# An antibody Fv against an Orientia tsutsugamushi TPR repeat protein

The binder covered a mostly helical surface on a TPR repeat family protein from Orientia tsutsugamushi, where charged side chains lay among hydrophobic ones. All structures and binding effects described here were computed, and none was measured.

Target sequence: MLLIDNYDIAIKHKPDLAEAYMNKGVALRKLGQHQEAIKKFNLAIKYQPGFAEAYMNKGDTLKQLGQREKAIKNFELAIKYNPGLIAPYISNVLKKLEMQ

Starting Fv: VH: QVQLQESGPGLVKPSETLSLTCSVSGGSVSAYSWTWIRQPPGKGLEWVGYIYPSGIINYNPSLKSRITISVAPSKNHFSLELTSMTAADTAVYYCARFDLEDGILTRYWGQGTLVTVSS VL: DIVMTQSPVSLPVTPGEPASISCNSSQSLSDDVDDIYFDWYLQKPGQSPKLMIYLVSNRYFGVPDRFSGSGSGTDFTLKISRVEAEDVGVYYCMQSDQSPYTFGPGTRVDIK

This is the structural model for those sequences.
């Protein structure tokens, strides 16, 4: 709760902070608020359209909701925007999702 | 400016394999996802399938046992193969670019190519 | 499979008059978790379909502001505030929310 409030304060004063939206989404996911987390990841992407981590976190959240096809789409975008840093993790997740 | 052009045979015999190619200009075939759509003459549109940049494919389940979609980066095109053709497969076949960012399955369409299955 | 239906099947219009096309999905399209992947396409005579509206209500580049889309759940609408002669053709709705992706059967818009 307090950590989420700090991200709310940052967003209010610097509303174009894509990282703050992404971090708020991660916190909401950890609280089990998957739908609200996705809304924050979408805002992070809106303010930074190439934000690979936001796409990855959105994909992970969609996967947990059982939305396989939408998860794949977001993981593909995460690889597109940052093929070096997160690709081994995402490639492994994609292989598992394809097998389903 | 992105342009897509289908090519392949206009006439296919029953039970044979259709092979279509979509040539891409104004962008790299490796950078996007790619969709095939078909339209029987005088009828509506049917989604055939698409391929992601990773090579993962999503097919219409009604066609999945007969369909292959592939990408040829060296020639900057992608392809559709559909086996065991029947009269029900007679249609105009369109290729299209799938833009994952906006979720637009068919942002740019090719001109379409009529494929007729006749005995 | 999500079945898309459209009404009317045929819509004769007089230029300058408003027009409205309805599309219904057999299942609710997802709107609480992510965007609603619902589009409108126009196929002019002898041409490939072209994107008009995506994500329910977003006009694609170059689409005039007389076109508007709306809806949620199972009910979606395309409105043309003042039809022009260039607007004739077949309008298709399409969902890409859930595989298999499906199109509506089309609404033919013609000049009276």
């Amino acid at each position: 709760m307090l950590l989420i409030d700090n991200y709310d304060i940052a967003i209010k004063h610097k509303p174009d902070l894509a990282e703050a939206y992404m971090n708020k989404g991660v916190a909401l996911r950890k609280l089990g608020q998957h739908q609200e987390a996705i809304k924050k990841f979408n805002l992070a992407i809106k303010y930074q359209p190439g934000f690979a981590e936001a796409y990855m976190n959105k994909g992970d959240t969609l996967k947990q909701l059982g939305q396989r096809e939408k998860a794949i789409k977001n993981f593909e975008l995460a690889i597109k925007y940052n093929p070096g840093l997160i690709a081994p993790y995402i490639s492994n997740v994609l292989k598992k999702l394809e097998m389903q | 400016q992105v342009q897509l052009q289908e090519s392949g045979p206009g006439l296919v015999k029953p039970s044979e394999t259709l092979s279509l190619t979509c040539s891409v200009s104004g962008g790299s075939v490796s950078a996007y996802s790619w969709t095939w759509i078909r339209q029987p003459p005088g009828k509506g549109l049917e989604w055939v399938g698409y391929i992601y940049p990773s090579g993962i494919i999503n097919y219409n389940p009604s066609l999945k046992s007969r369909i292959t979609i592939s990408v040829a980066p060296s020639k900057n095109h992608f392809s559709l193969e559909l086996t065991s053709m029947t009269a029900a497969d007679t249609a105009v076949y369109y290729c299209a670019r799938f833009d994952l960012e906006d979720g637009i399955l068919t942002r740019y369409w090719g001109q379409g190519t009529l494929v007729t299955v006749s005995s | 499979d999500i079945v898309m239906t459209q009404s009317p099947v045929s819509l004769p219009v007089t230029p300058g008059e408003p027009a409205s096309i309805s599309c219904n999905s057999s299942q609710s399209l997802s709107d609480d978790v992510d965007d609603i992947y619902f589009d409108w396409y126009l196929q002019k005579p002898g041409q490939s379909p072209k994107l008009m509206i995506y994500l329910v209500s977003n006009r694609y580049f170059g689409v005039p502001d007389r076109f508007s889309g709306s809806g949620s759940g199972t009910d979606f609408t395309l409105k043309i505030s003042r039809v022009e002669a260039e607007d004739v053709g077949v309008y298709y709705c399409m969902q890409s929310d859930q595989s298999p992706y499906t199109f509506g059967p089309g609404t033919r818009v013609d000049i009276k």

HC and LC mark the binder's heavy and light chains, and residues without either label belong to the target. Numbering is sequential along each chain. Each mutant was built on the working design, the best one up to that point, and compared with it.

## HC Y52R and LC S96A

For this mutant, predicted affinity fell sharply. HC Y52, in CDR-H2, had rested against I72, K73 and E76, while LC S96, in CDR-L3, only grazed K73. The mutant could not be placed reliably on the target. Trading an aromatic ring for a positive charge beside K73 was a plausible cause, though the two changes were not separated.

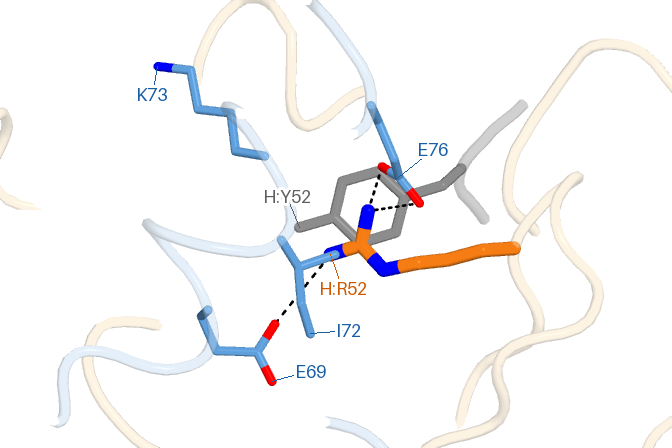
HC Y52R beside target E69, I72, K73 and E76, with the old side chain gray, the new one orange and target residues blue. In every panel, a dashed line is a polar contact in that particular model; the description keeps to bonds found in a majority of the models.

## HC Y50H and HC I56L

This CDR-H2 pair was likely an improvement, and it became the working design. HC H50 gave up the tyrosine's hydrogen bond to E69, while HC L56 kept the isoleucine's contacts with L94 and E98. Elsewhere, HC L100 reached K73, and LC S30 and the LC D35 backbone bonded to K70, although LC S99 and LC Y101 lost bonds to E69 and K73 respectively. The benefit may have come from this resettling of the loops.

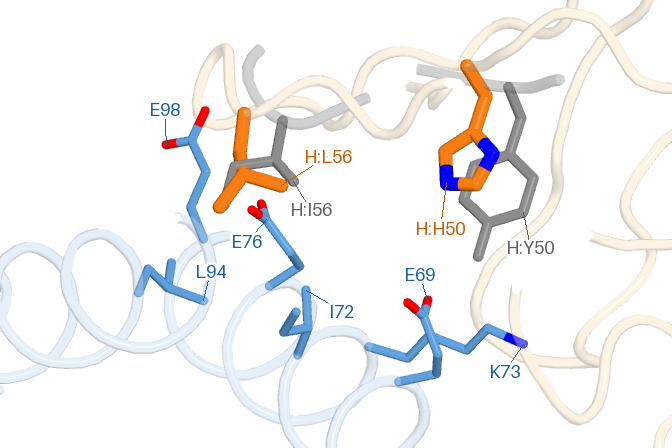
HC I56L and HC Y50H with target E69, I72, K73, E76, L94 and E98.

## HC Y52F, LC D97S and LC Y101H

Judged against the working design, these changes conferred diminished predicted binding. HC F52 still lay against I72 and E76. In CDR-L3, LC H101 kept the hydrogen bond to E69 but lost the tyrosine's packing there, and LC S97 surrendered the salt bridge to K70. LC D31 picked up that lysine instead, apparently without making up for the losses.

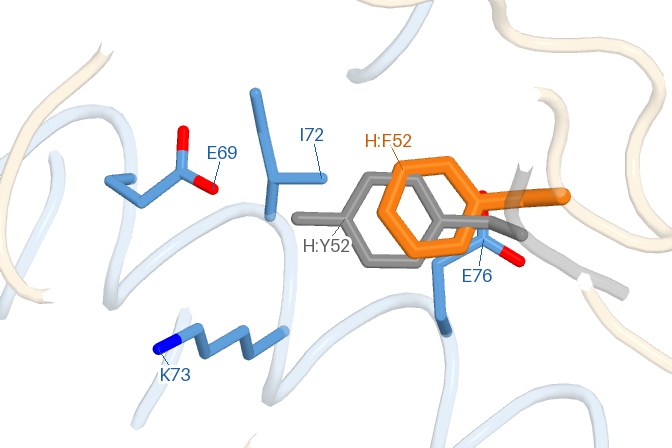
HC Y52F with target E69, I72, K73 and E76.

## HC E101G and LC Y37T

With these two changes, modelled affinity stayed about level, and neither was kept at this stage. Glycine removed HC E101's salt bridge to K80, hydrogen bond to Y81 and most of its contact with L77 from CDR-H3. In CDR-L1, LC T37 only brushed K73, where tyrosine had leaned on K70 and K73. New hydrogen bonds from HC Y52 to E69 and LC Y101 to K73 may have compensated.

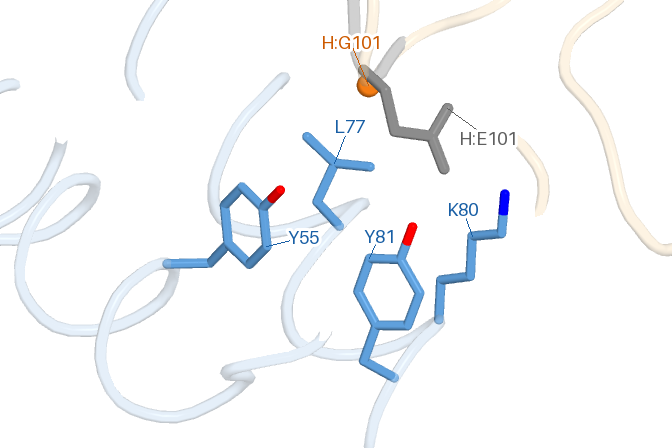
HC E101G with target Y55, L77, K80 and Y81.

## HC E101V and LC Y101R

This combination was likely a major setback. No dependable complex emerged, so the new contacts were unknown. Valine could not reproduce HC E101's polar bonds to K80 and Y81, but glycine had lacked them too at no net cost. Suspicion therefore fell on valine's branched shape or on LC R101, which replaced a ring at E69 with a positive charge near the target's lysines.

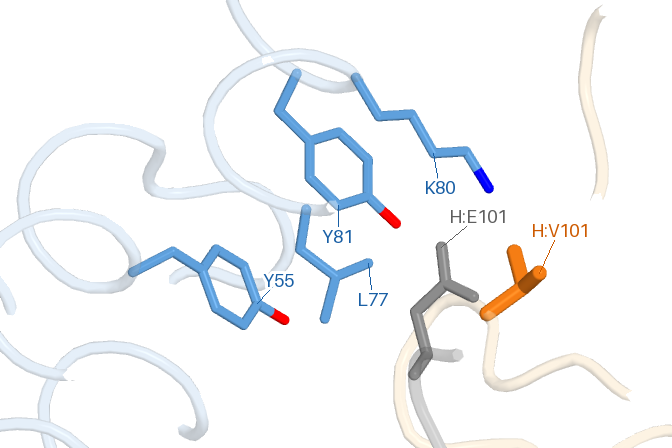
HC E101V laid onto the earlier design's pose, with target Y55, L77, K80 and Y81.

## HC Y52K, HC L100P and LC Y37W

Relative to the working design, this mutant showed greatly diminished computed binding. Its position on the target was uncertain. It altered the side chains covering I72 and E76 (HC Y52), K73, E76 and L77 (HC L100), and K70 and K73 (LC Y37). A positive charge at HC 52 again accompanied a large drop, but proline could also have distorted CDR-H3, or tryptophan crowded the lysines.

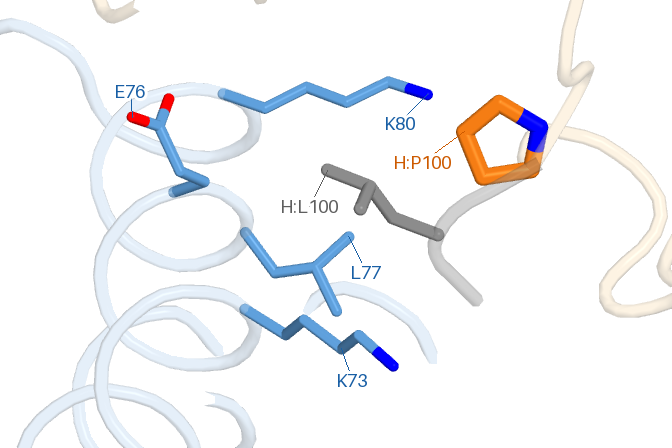
HC L100P laid onto the earlier design's pose, with target K73, E76, L77 and K80.

## HC W34S and HC E101G

For this mutant, predicted affinity rose greatly, and it became the working design. HC 34, in CDR-H1, made no lasting target contact as either residue, and HC G101 gave up the contacts with L77, K80 and Y81. Yet HC H50 and HC Y52 both gained hydrogen bonds to E69, and the tyrosine also settled against it. Since HC E101G had been neutral alongside LC Y37T, the smaller HC 34 may have helped indirectly, letting CDR-H2 shift.

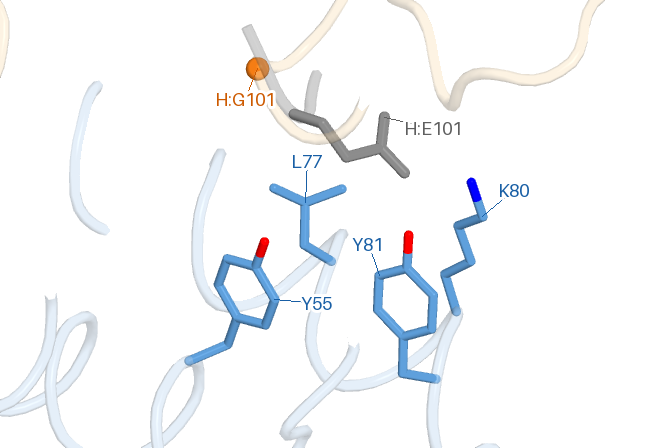
HC E101G with target Y55, L77, K80 and Y81.

## HC G55H, LC D34P and LC D97Y

These changes were likely a severe setback, and they yielded no trustworthy binding geometry. LC D34 and LC D97 had formed salt bridges with K58 and K70 respectively, which neither replacement could make. HC G55 had only skimmed E98, but histidine might have strained the CDR-H2 turn. Losing acids opposite lysines was a reasonable, though unisolated, explanation.

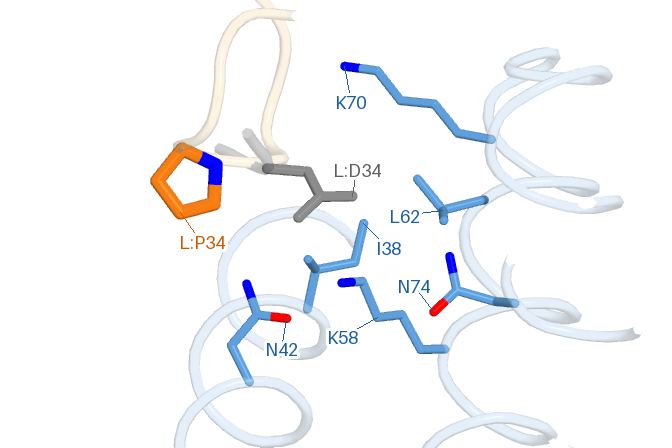
LC D34P laid onto the earlier design's pose, with target I38, N42, K58, L62, K70 and N74.

## HC N58Y and LC D32E

Set against the working design, this pair conferred much weaker predicted binding. HC N58, in CDR-H2, had hydrogen-bonded to both R68 and E69, whereas tyrosine lay against I72 instead. HC H50's bond to E69, HC Y52's packing there and the HC I57 backbone bond to E98 also disappeared. LC 32 stayed marginal near Q35, so the bulky ring disrupting the E69 network seemed the likelier cause.

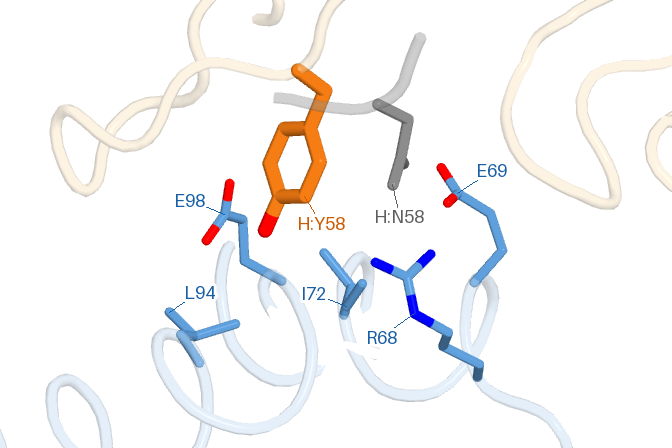
HC N58Y with target R68, E69, I72, L94 and E98.

## HC L100W and LC D97R

Here, computed affinity fell steeply, and the Fv found no convincing placement. HC L100 had sat against E76 and L77, where tryptophan may have been too large. LC D97R turned K70's salt-bridge partner into a like charge. Either change could have accounted for the drop.

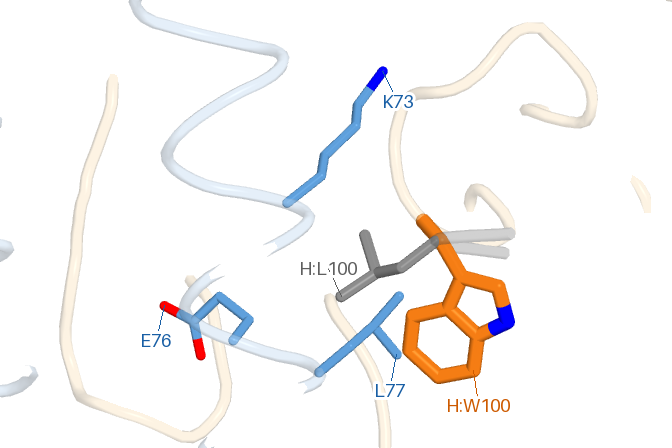
HC L100W laid onto the earlier design's pose, with target K73, E76 and L77.

## HC L56I and LC Y37F

This mutant was likely a wash, and it was not carried forward. HC I56 held on to L94 and E98 but lost leucine's contact with I72. LC F37 covered K70 and K73 just as tyrosine had. Either aliphatic isomer therefore seemed acceptable at HC 56, and the LC 37 hydroxyl appeared dispensable.

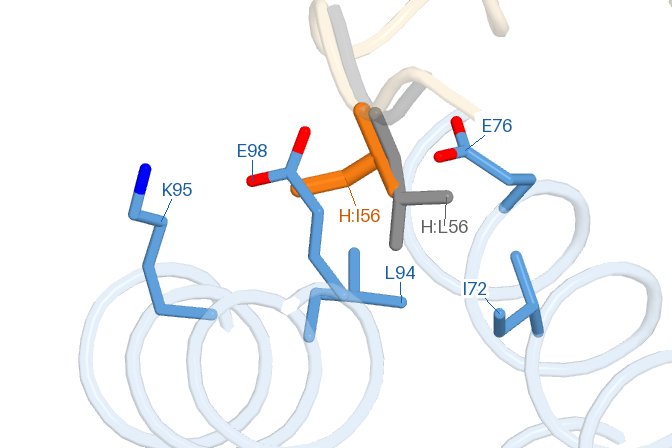
HC L56I with target I72, E76, L94, K95 and E98.

## HC S34W and LC Y37F

Compared with the working design, these changes conferred far poorer modelled binding. LC F37 stayed on K70 but left K73, and HC W34 again had no persistent target contact. HC H50's bond to E69, HC Y52's packing on it and the HC I57 backbone bond to E98 were lost. LC Y37F had just been tolerated, so this strengthened the inference that tryptophan at HC 34 held CDR-H2 in a less favorable arrangement.

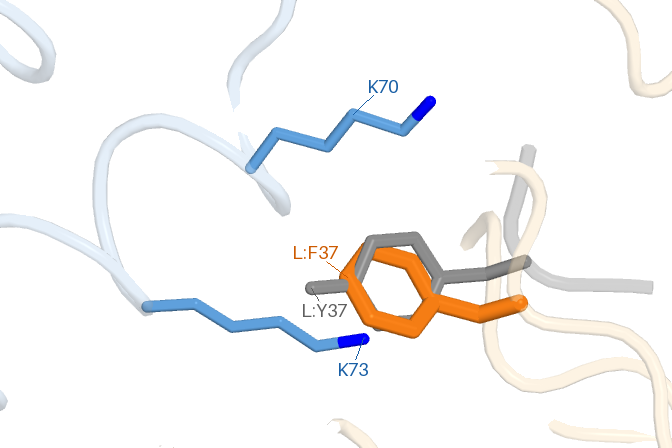
LC Y37F with target K70 and K73.

## HC L100I, HC L105Y and LC Y37T

For this mutant, predicted affinity rose, and all three changes entered the working design. HC I100 added K73 to leucine's contacts with E76 and L77. HC 105, also in CDR-H3, stayed clear of the target as either residue. LC T37 retained only a glancing contact with K73, and LC V33 left I38. Isoleucine's fit along the helix offered the most direct explanation, but no mutant tested it alone.

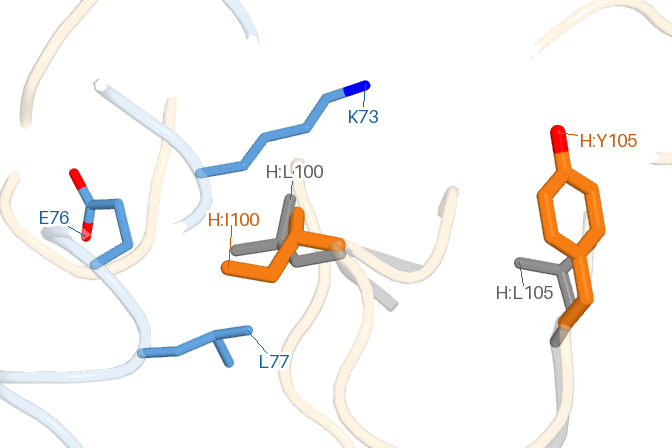
HC L100I and HC L105Y with target K73, E76 and L77.

## HC L56N, HC G101I and HC D102E

This set was likely a large setback. Polar HC N56 only skimmed I72, L94 and E98, which leucine had covered, and HC I101 made no lasting contact. In the working design, HC D102 lay against L77 and Y81, with a salt bridge to K80 and a hydrogen bond to Y81, much as HC E101 once had. The longer HC E102 merely grazed P49 and Y81. HC D99 took over K80, but HC H50 and HC Y52 lost their bonds to E69, suggesting a disturbance across the interface.

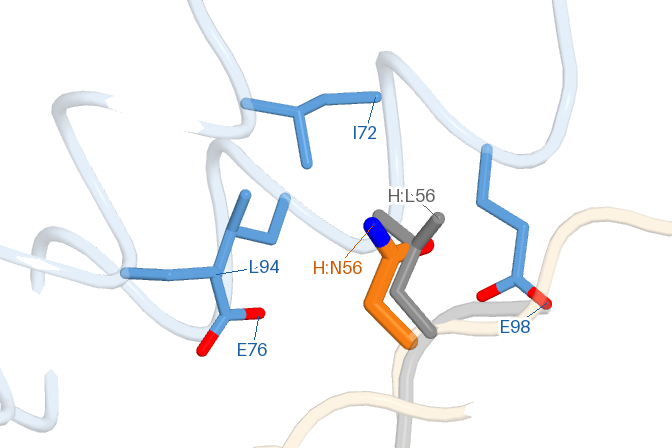
HC L56N with target I72, E76, L94 and E98.

## HC H50Y and LC S99N

Judged against the working design, this pair conferred greatly diminished predicted binding. HC Y50 bonded to E69 as histidine had, and LC N99, in CDR-L3, added a bond where serine had hardly reached. However, HC N58 lost its bonds to R68 and E69, and HC Y52 slipped off K73. The larger side chains may have crowded out better-placed partners.

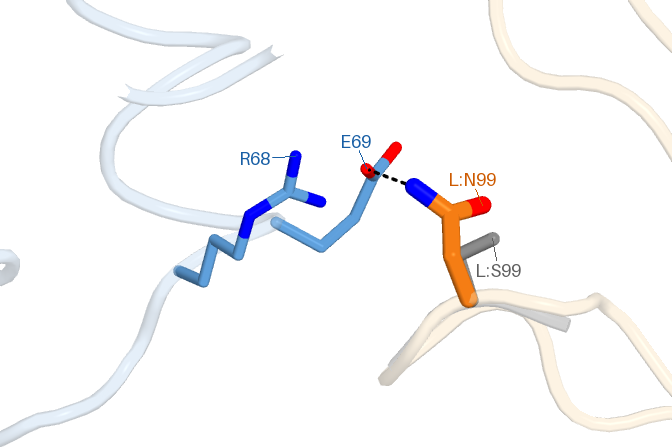
LC S99N with target R68 and E69.

## HC S54D and LC D35H

With these changes, expected affinity fell heavily, and no credible complex was obtained. HC S54, in CDR-H2, had bonded to E76 through both backbone and side chain, so aspartate probably introduced charge repulsion. LC D35 had bonded to K70 through its backbone, which histidine could in principle preserve, but the change removed an acid near that lysine.

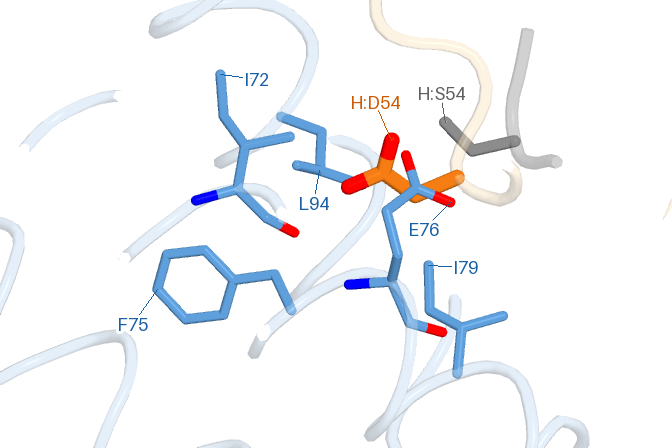
HC S54D laid onto the earlier design's pose, with target I72, F75, E76, I79 and L94.

## The final design and what the target favored

The best design carried HC W34S, Y50H, I56L, L100I, E101G and L105Y, together with LC Y37T. It was predicted to bind far better than the starting Fv, with a confidently modelled interface.

Final Fv: VH: QVQLQESGPGLVKPSETLSLTCSVSGGSVSAYSSTWIRQPPGKGLEWVGHIYPSGLINYNPSLKSRITISVAPSKNHFSLELTSMTAADTAVYYCARFDIGDGIYTRYWGQGTLVTVSS VL: DIVMTQSPVSLPVTPGEPASISCNSSQSLSDDVDDITFDWYLQKPGQSPKLMIYLVSNRYFGVPDRFSGSGSGTDFTLKISRVEAEDVGVYYCMQSDQSPYTFGPGTRVDIK

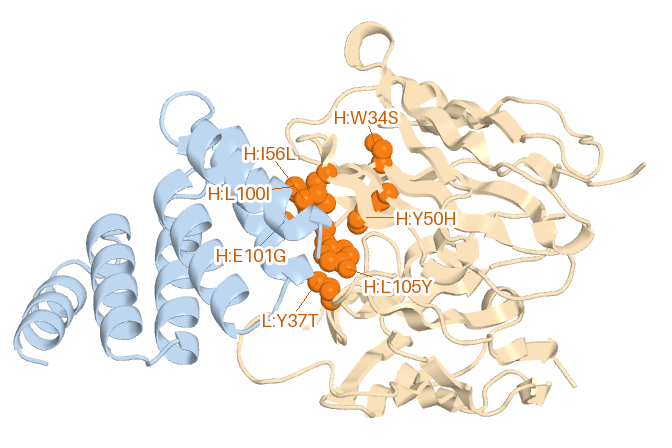
The whole final complex, with the target pale blue, the binder pale orange and side chains that differ from the start as orange spheres.

The predictions favored a network of hydrogen bonds around E69, supplied by HC H50, HC Y52, HC N58 and LC Y101. Along the same helix, they favored an aromatic ring at HC 52 over I72 and K73, and a small neutral donor at HC 54 for E76. Medium aliphatic side chains suited HC 56, against L94, and HC 100, against L77. Acids at LC 34, LC 97 and HC 102 complemented K58, K70 and K80 respectively. Serine at HC 34 and glycine at HC 101 were favored despite making little or no contact, probably through their effect on loop position.

Because changes came in groups, the warnings were less certain for any single residue. The predictions argued against positive charges at HC 52, LC 97 and LC 101, an acid facing E76, a polar residue at HC 56, and extra bulk at HC 34, HC 58 or HC 100. They also favored preserving the arrangement around E69 over adding another bond to it.